Substitutions in a minibinder against a streptococcal lantibiotic dehydratase domain protein

The target is a lantibiotic dehydratase C-terminal domain-containing protein from Streptococcus.

Target sequence: MWESFQIYTDNPKFFFDNLGNLISSNKNFKDSFFFTQYYDAYGYHIRFRFNKHKKIFYNWINDNKFTYLKSIYDPDVIRYGDNNVQYEFFSMKTCYFIVSNNILSNLESRLSYAFELIILLVESFNVNNKQFFAKYIKFWGDSFKYINTNLKDIEYTNVTKNVMTKSHYVEICNLISDMDIENKEKMCFYFIHLTLNRLCFNIRDEITIINAVKNLEV

Starting minibinder sequence: GPEERFDQLLQMIMNAKIEFEELEELIQELNPYLKRMHELIQELAEAPDSDSERREELIEEIEEVYEEIIEFLLEFIREHHGRHGGGRFSDSQ

Backbone model:
């Protein structure tokens, strides 16, 4: 059974750094938690979910005096359908990697992981790169082509560092191979969106990043 | 600020608990409102700090567009979630 906490903070860096200290690259925390970033009437919050080490996570949350609301984890069966288990494992594997490897420490690492994972997902879901990226950008319509972002004018050479390990790459590939692929473009879109959210990119950044990756894939 | 509010609005749209095809339709319907809000935010960013009357007018227009988008979102979700018992924005992830 999943525990779910909505962590309200004006310093998400402190939360993620503190989570990194708790995890401390300990592999016993693999497949035990995931997070997303969200907004509601009370403001920005991190939705933190865990299914293992519950006493450890519970004590950690309270010892750090994070402001939170407890919630019920309600899986999005409309979005993920029969692949909800794969969504959960994808979320756990990517969140563990992001935190345990300090990916959030700087923009270069965040962009490098984003580029590597987007390429991995497009390949693993076996979608047509050119058509998929065009549809991805078109999904957001013309309303976003005028958007200014701090990521404007990303160049390929600035984000070519490899941060993903071979073992992480393989575990994501294997996970996707077990999925029902009837809606592979839809699922690929959602997994990319989730990953960029977990890397602290907003939707305007997301469009810029997708456009940059599209330009890598002639 | 207005840009943060715009980003929050985009996140609310993505968190609507509706089918993917309905989300595509919603984004298409919202496009002119989102475009207008984006244009107003750009005008506000370019307006001189000394032109307080223009800045106040832009802020009022941005708020009006924001309220129109929220009302449209609520109505759209209600119409498409009728058999699911009402519109919700929280927890699409």

Every structure and outcome here is a computed prediction, and none has been confirmed by experiment.

The first mutant combines E3S, K17H and Q42R. In the starting binder, Glu3 forms a salt bridge with target Arg204, Lys17 pairs with target Asp74 and rests on Asp76, and Gln42 grazes target Asn148. Should the binder carry all three, its predicted affinity will fall sharply. No reliable pose emerges. Giving up two charge pairs is a plausible cause, though the substitutions cannot be judged separately. The starting design remains the parent, the best design so far and the basis of the next mutant.

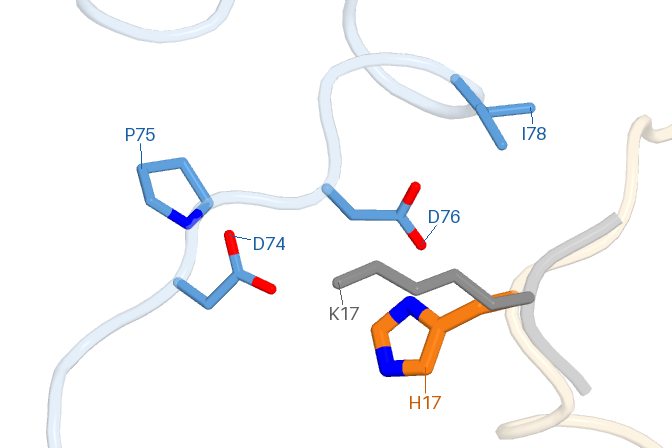
K17H overlaid on the parent's pose near target Asp74 and Asp76, with the old side chain gray, the new one orange and target residues blue. Dashes in these pictures mark polar contacts in a single prediction; the text goes by what most predictions agree on, which may be fewer bonds.

D7Q changes an aspartate in the binder's first helix that hydrogen-bonds to target Asn202 and forms a salt bridge with Arg204. This mutant looks like a step backward in predicted binding. Its placement is uncertain, but glutamine is longer and uncharged, so it probably cannot reproduce the way aspartate engages both partners in this pose.

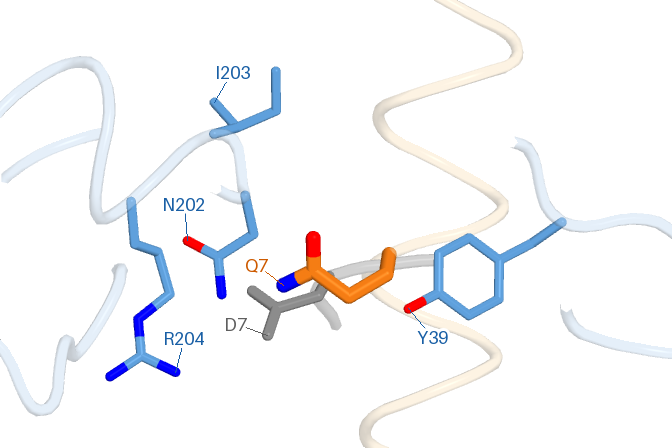
D7Q with target Tyr39, Asn202, Ile203 and Arg204.

F20R, I27G and N31Q all fall in the binder's second helix. Phe20 packs against target Phe139, Lys186, Phe189 and Tyr190, Ile27 against target Phe139 and Trp140, and Asn31 hydrogen-bonds to target Ser143. The predicted affinity of this mutant trails that of the parent. It has no dependable pose. Arginine brings charge to a largely aromatic patch, and glycine removes a packing side chain while loosening the helix, so either could contribute.

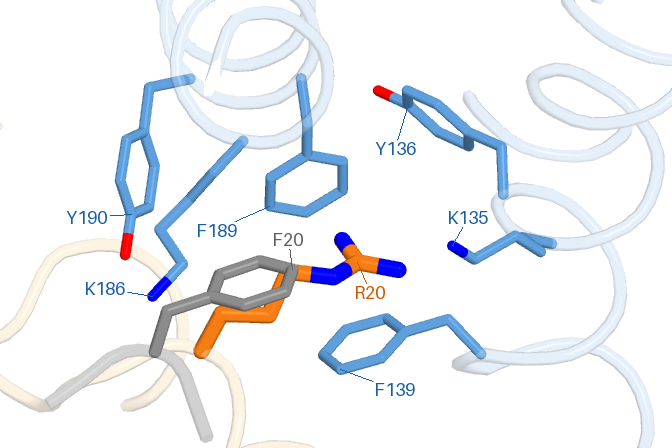
F20R among target Phe139, Lys186, Phe189 and Tyr190.

N15V replaces a binder asparagine that lies against target Tyr38. The substitution seems to diminish predicted affinity, and the complex cannot be modelled with confidence. Valine cannot hydrogen-bond through its side chain, and its branching suits a helix poorly, which may matter at this end of the first helix.

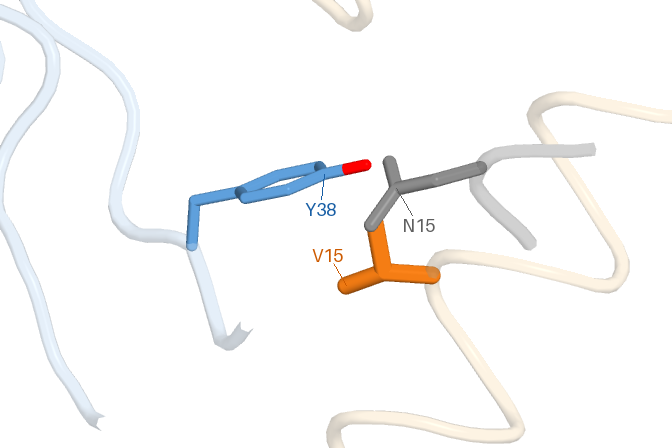
N15V beside target Tyr38.

Next come F6E, E19I and D91I. Binder Phe6 packs on target Ile147 and Arg204, and Glu19 on target Ile78. Asp91, in the binder's tail, forms salt bridges with target Arg47 and Arg49 and a backbone hydrogen bond to Tyr38. Together the substitutions are predicted to hurt binding badly. No trustworthy pose remains to show why, but the mutant gives up both hydrophobic packing and charge pairing.

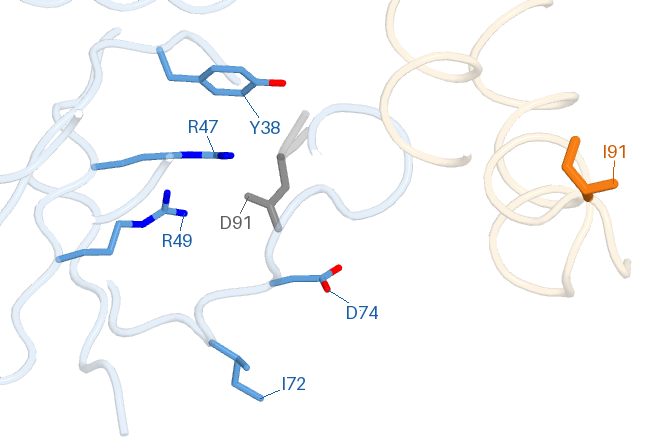
D91I overlaid on the parent's pose near target Tyr38, Arg47 and Arg49.

M14Y alters a binder methionine surrounded by target Phe139, Trp140, Phe189, His193 and Ile203, with its backbone hydrogen-bonded to Arg79. The substitution greatly weakens predicted affinity and leaves the pose unresolved. A flexible methionine can bend to fit among these rings, whereas a rigid tyrosine with a polar tip is probably too bulky.

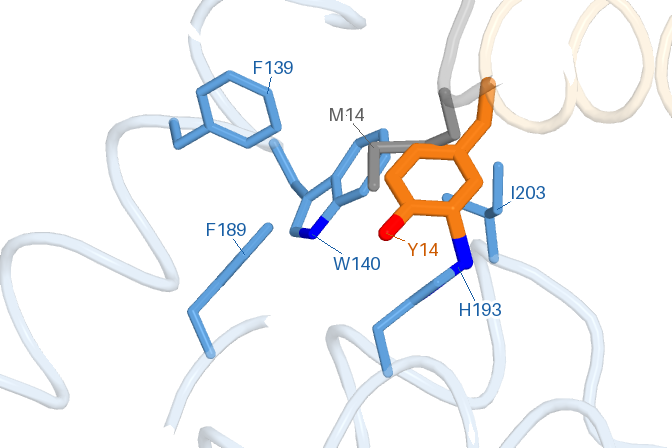
M14Y among target Phe139, Trp140, Phe189, His193 and Ile203.

F6L puts a smaller hydrophobic residue where binder Phe6 meets target Ile147 and Arg204. With this substitution, affinity for the target is expected to rise. Leu6 only brushes Arg204, so the contacts do not explain the gain, although leucine does favor a helix. F6L is carried forward in the new parent.

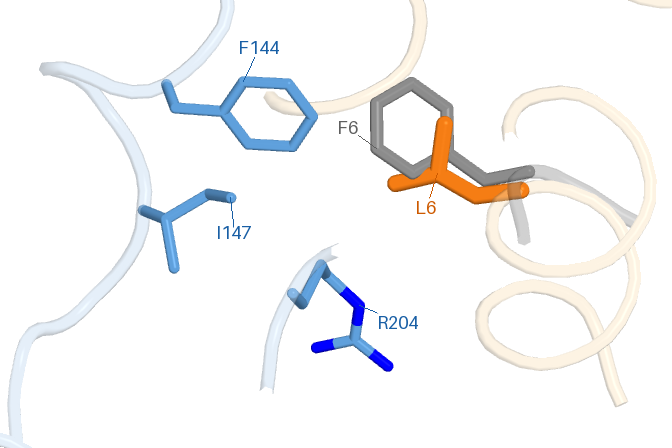
F6L with target Phe144, Ile147 and Arg204.

E19L changes the glutamate in the loop between the binder's first two helices, which leans on target Ile78. The mutant looks like a big step backward in modelled binding, with no settled pose. Leucine might seem a natural partner for isoleucine, but this result and the earlier mutant containing E19I suggest that the loop needs a polar or acidic residue, perhaps because target Arg79 is nearby.

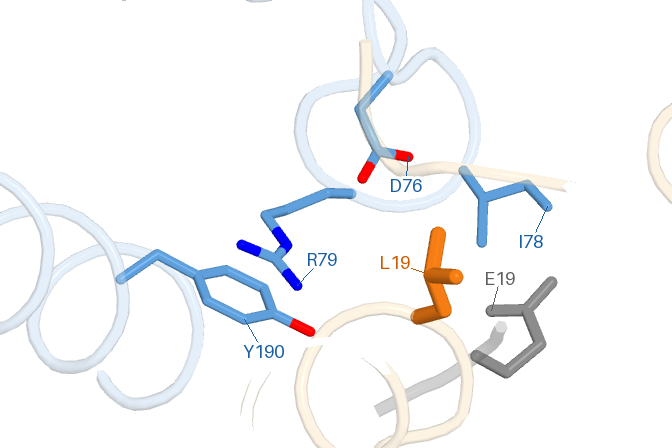
E19L overlaid on the parent's pose near target Asp76, Ile78, Arg79 and Tyr190.

L6Q replaces the binder leucine that makes only glancing contact with target Arg204. The predicted affinity conferred by L6Q falls far below that of the parent, and no convincing pose is found. So small a contact hardly accounts for this. Taken with the mutant containing F6E, it suggests that position 6 needs a hydrophobic side chain, possibly to support the binder's own fold.

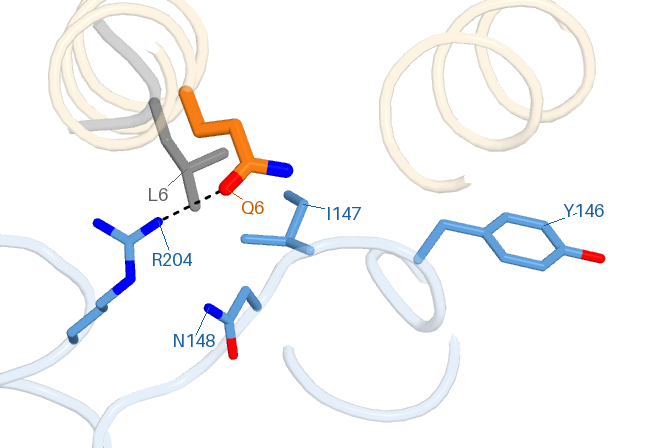
L6Q with target Tyr146, Ile147, Asn148 and Arg204.

Q8H, N15Q and S90P are made together. Binder Gln8 packs on target Tyr39 and Asn15 on target Tyr38, while Ser90 has no lasting contact. The combination seems to enhance predicted affinity. His8 stays on Tyr39, Gln15 keeps Tyr38 and adds a hydrogen bond to the backbone of target Gln37, and Pro90 also packs on Tyr38. Glutamine's extra reach may help, with a bond that valine could not make, but no substitution is isolated.

The pose also shifts. Binder Leu6 now meets target Tyr146. Binder Asp7 gives up its hydrogen bond to target Asn202, gaining one to the Ile203 backbone and packing on Ile147, and both Glu3 and Asp7 lose their salt bridges to target Arg204. All three substitutions join the parent.

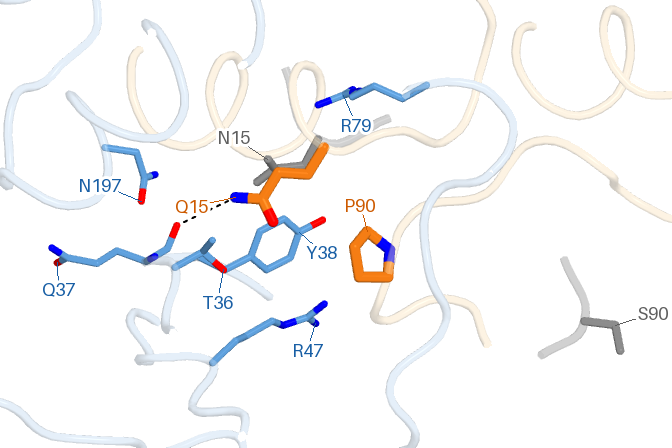
N15Q and S90P with target Gln37, Tyr38, Arg47 and Arg79.

Consider K17H on its own. Binder Lys17 now has both a salt bridge and a backbone-directed hydrogen bond to target Asp74, and it rests on Asp76. The substitution is predicted to hurt binding. His17 still packs on both aspartates but makes neither polar bond, as might be expected of a shorter, mostly neutral side chain facing an acidic loop.

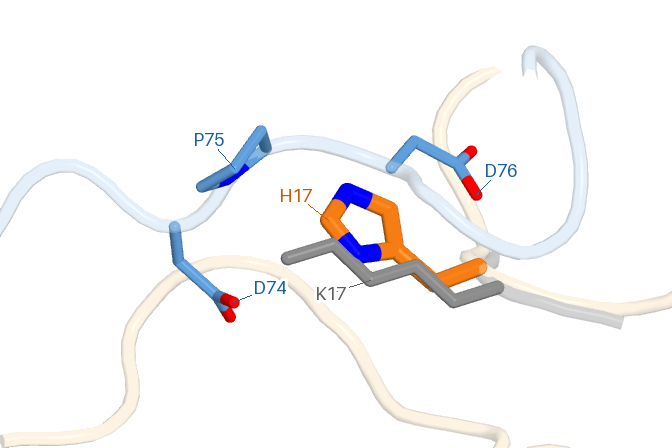
K17H against target Asp74, Pro75 and Asp76.

D7N, K17H and L23K form the next mutant. Binder Asp7 packs on target Ile147 and Asn202 and bonds to the Ile203 backbone, Lys17 pairs with target Asp74, and Leu23 packs on target Phe139. This set improves predicted affinity. Asn7 keeps the aspartate's contacts, and His17 again only packs. Lys23 stays on Phe139 and adds a hydrogen bond to target Tyr190, despite approaching the like charge of Arg79. Elsewhere, binder Gln11 trades target Asn197 for His193, Met12 moves from target Tyr38 to Asp40, Met14 gains target Tyr190, and Ala16 loses a backbone bond to target Arg79.

Since K17H alone is unfavorable, the gain probably comes from D7N, L23K or the combination. Unlike the earlier glutamine, asparagine preserves the length at position 7, whose salt bridge is already gone in this pose. The three substitutions are carried forward.

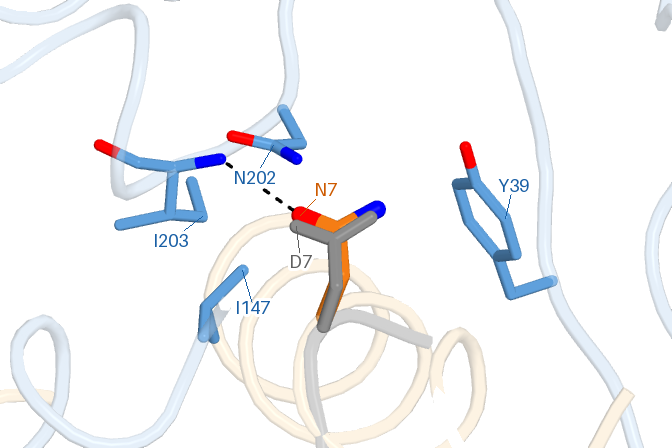
D7N with target Tyr39, Ile147, Asn202 and Ile203.

D91S changes the binder's tail aspartate, which in this parent no longer holds any steady contact with the target. Should the binder carry D91S, its predicted affinity will stay about level. Ser91 makes no lasting contact either, so the early salt bridges here appear dispensable in the current pose. The parent keeps Asp91.

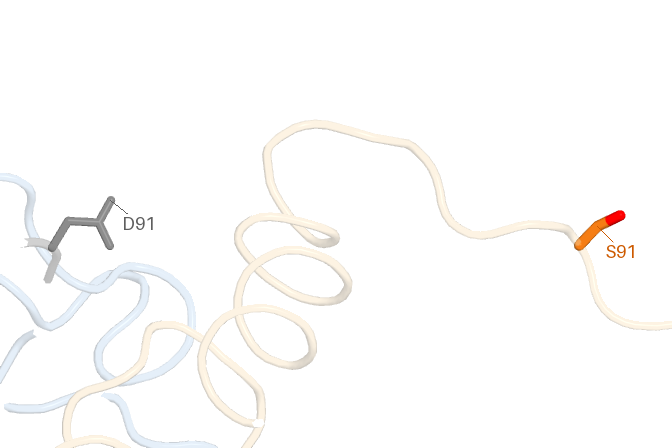
D91S with the parent overlaid on the mutant's pose, and no target residue close enough to draw.

L10M replaces a binder leucine seated against target Trp140, Ser143 and Ile203. By prediction, this mutant looks like a major setback. Met10 keeps the first two contacts but loses Ile203. Binder Met12 also leaves target Asp40, and binder Gln15 and Asn31 lose hydrogen bonds to the target's Tyr39 backbone and Tyr146, respectively. Leucine's branched shape probably fills this site in a way that helps seat both helices.

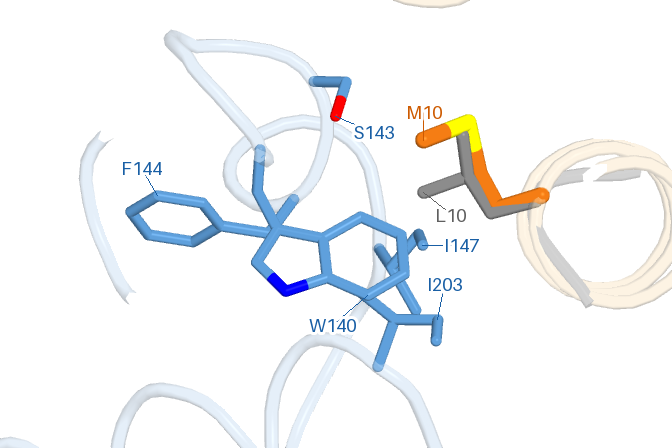
L10M among target Trp140, Ser143, Phe144, Ile147 and Ile203.

I18L, E21K and K35P are combined next. Binder Ile18 lightly touches target Ile78 and Tyr190, Glu21 forms a salt bridge with target Lys186, and Lys35 packs on target Tyr146. The computed affinity of the mutant trails the parent's. Leu18 behaves much like isoleucine, but Lys21 and Pro35 make no steady contact. A few contacts appear elsewhere, while the same ones at binder Met12, Gln15 and Asn31 disappear as with L10M. Reversing the charge opposite Lys186 and placing proline within a helix are both plausible causes.

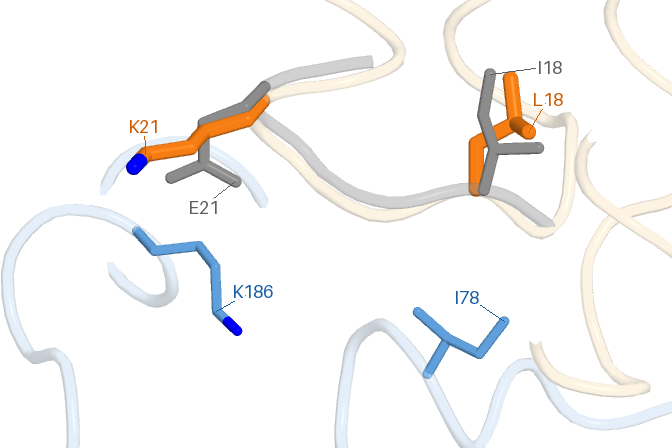
I18L and E21K with target Ile78 and Lys186.

I27L exchanges the binder isoleucine on target Phe139 and Trp140 for its isomer. It seems to leave predicted affinity essentially intact. Leu27 packs on the same two rings, suggesting that hydrophobic bulk matters more here than exact branching. The parent retains Ile27.

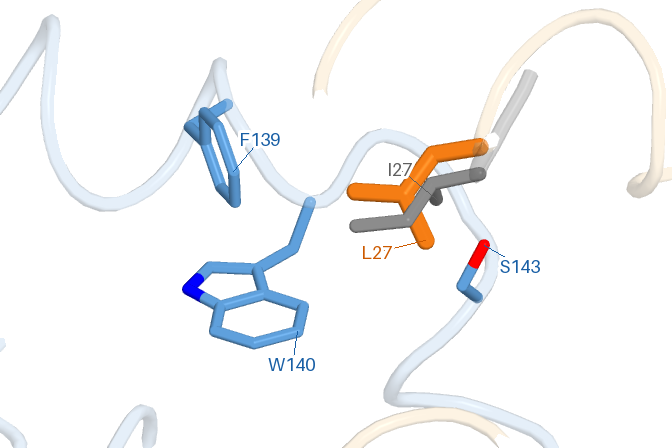
I27L against target Phe139, Trp140 and Ser143.

Now take F20V, E21Y and K35W. Binder Phe20 covers target Phe139, Lys186, Phe189 and Tyr190, Glu21 pairs with Lys186, and Lys35 lies on target Tyr146. These substitutions are predicted to hurt binding severely, and no credible pose results. Valine probably underfills the aromatic patch, and tyrosine cannot replace the salt bridge, though the share of each substitution is unknown.

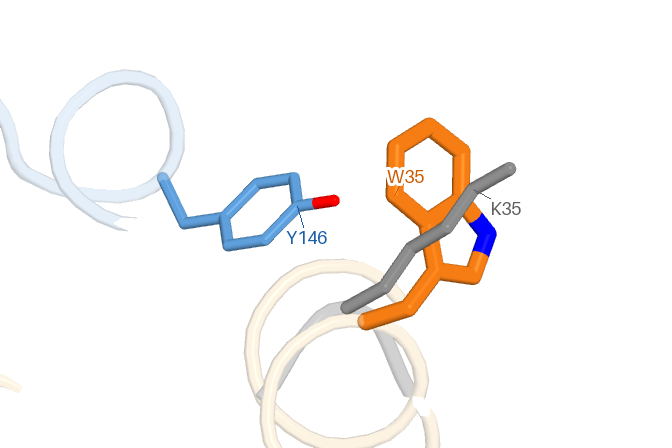
K35W overlaid on the parent's pose beside target Tyr146.

The best design overall carries F6L, D7N, Q8H, N15Q, K17H, L23K and S90P. It is predicted to bind far better than the starting design, and its interface is modelled with confidence.

Final sequence: GPEERLNHLLQMIMQAHIEFEEKEELIQELNPYLKRMHELIQELAEAPDSDSERREELIEEIEEVYEEIIEFLLEFIREHHGRHGGGRFPDSQ

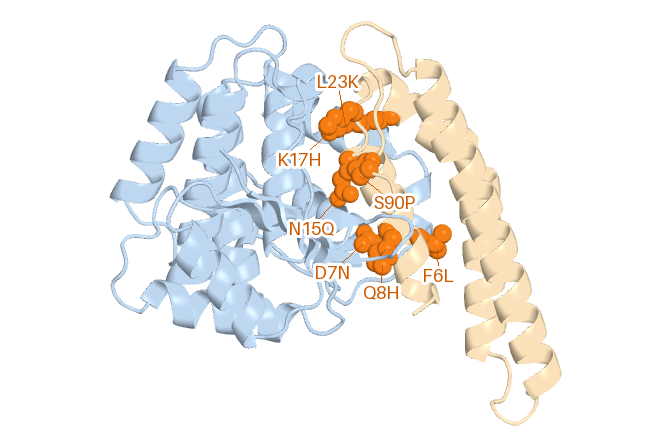
The whole final complex, with the target pale blue, the binder pale orange and side chains that differ from the start as orange spheres.

The predictions favor a binder that covers the target's hydrophobic surface around Phe139, Trp140, Phe189, Tyr190 and Ile203 with closely fitted side chains. Binder Leu10 and Met14 each resist the one replacement tried, while position 27 accepts isoleucine or leucine. Phe20 appears worth keeping, although it is only ever changed alongside other residues. At binder position 6, near target Tyr146, leucine is preferred to phenylalanine.

Around that core, the favored design uses polar side chains of suitable reach: binder Asn7 to the target's Ile203 backbone, Gln11 to His193, Gln15 to the Gln37 and Tyr39 backbones, Lys23 to Tyr190 and Asn31 to Tyr146. Binder His8 packs on target Tyr39, and Glu19 and Glu21 sit against target Ile78 and Lys186. Although the best design has His17, the single substitution favors lysine opposite target Asp74 and Asp76. Binder position 91 contributes little in the final pose.

The predictions argue against a polar residue at binder position 6, methionine at 10, a bulky ring at 14, valine at 15 and a hydrophobic residue at 19. With less certainty, they also discourage shrinking or charging Phe20, removing the acid at 21, and placing glycine or proline within the binder's second helix.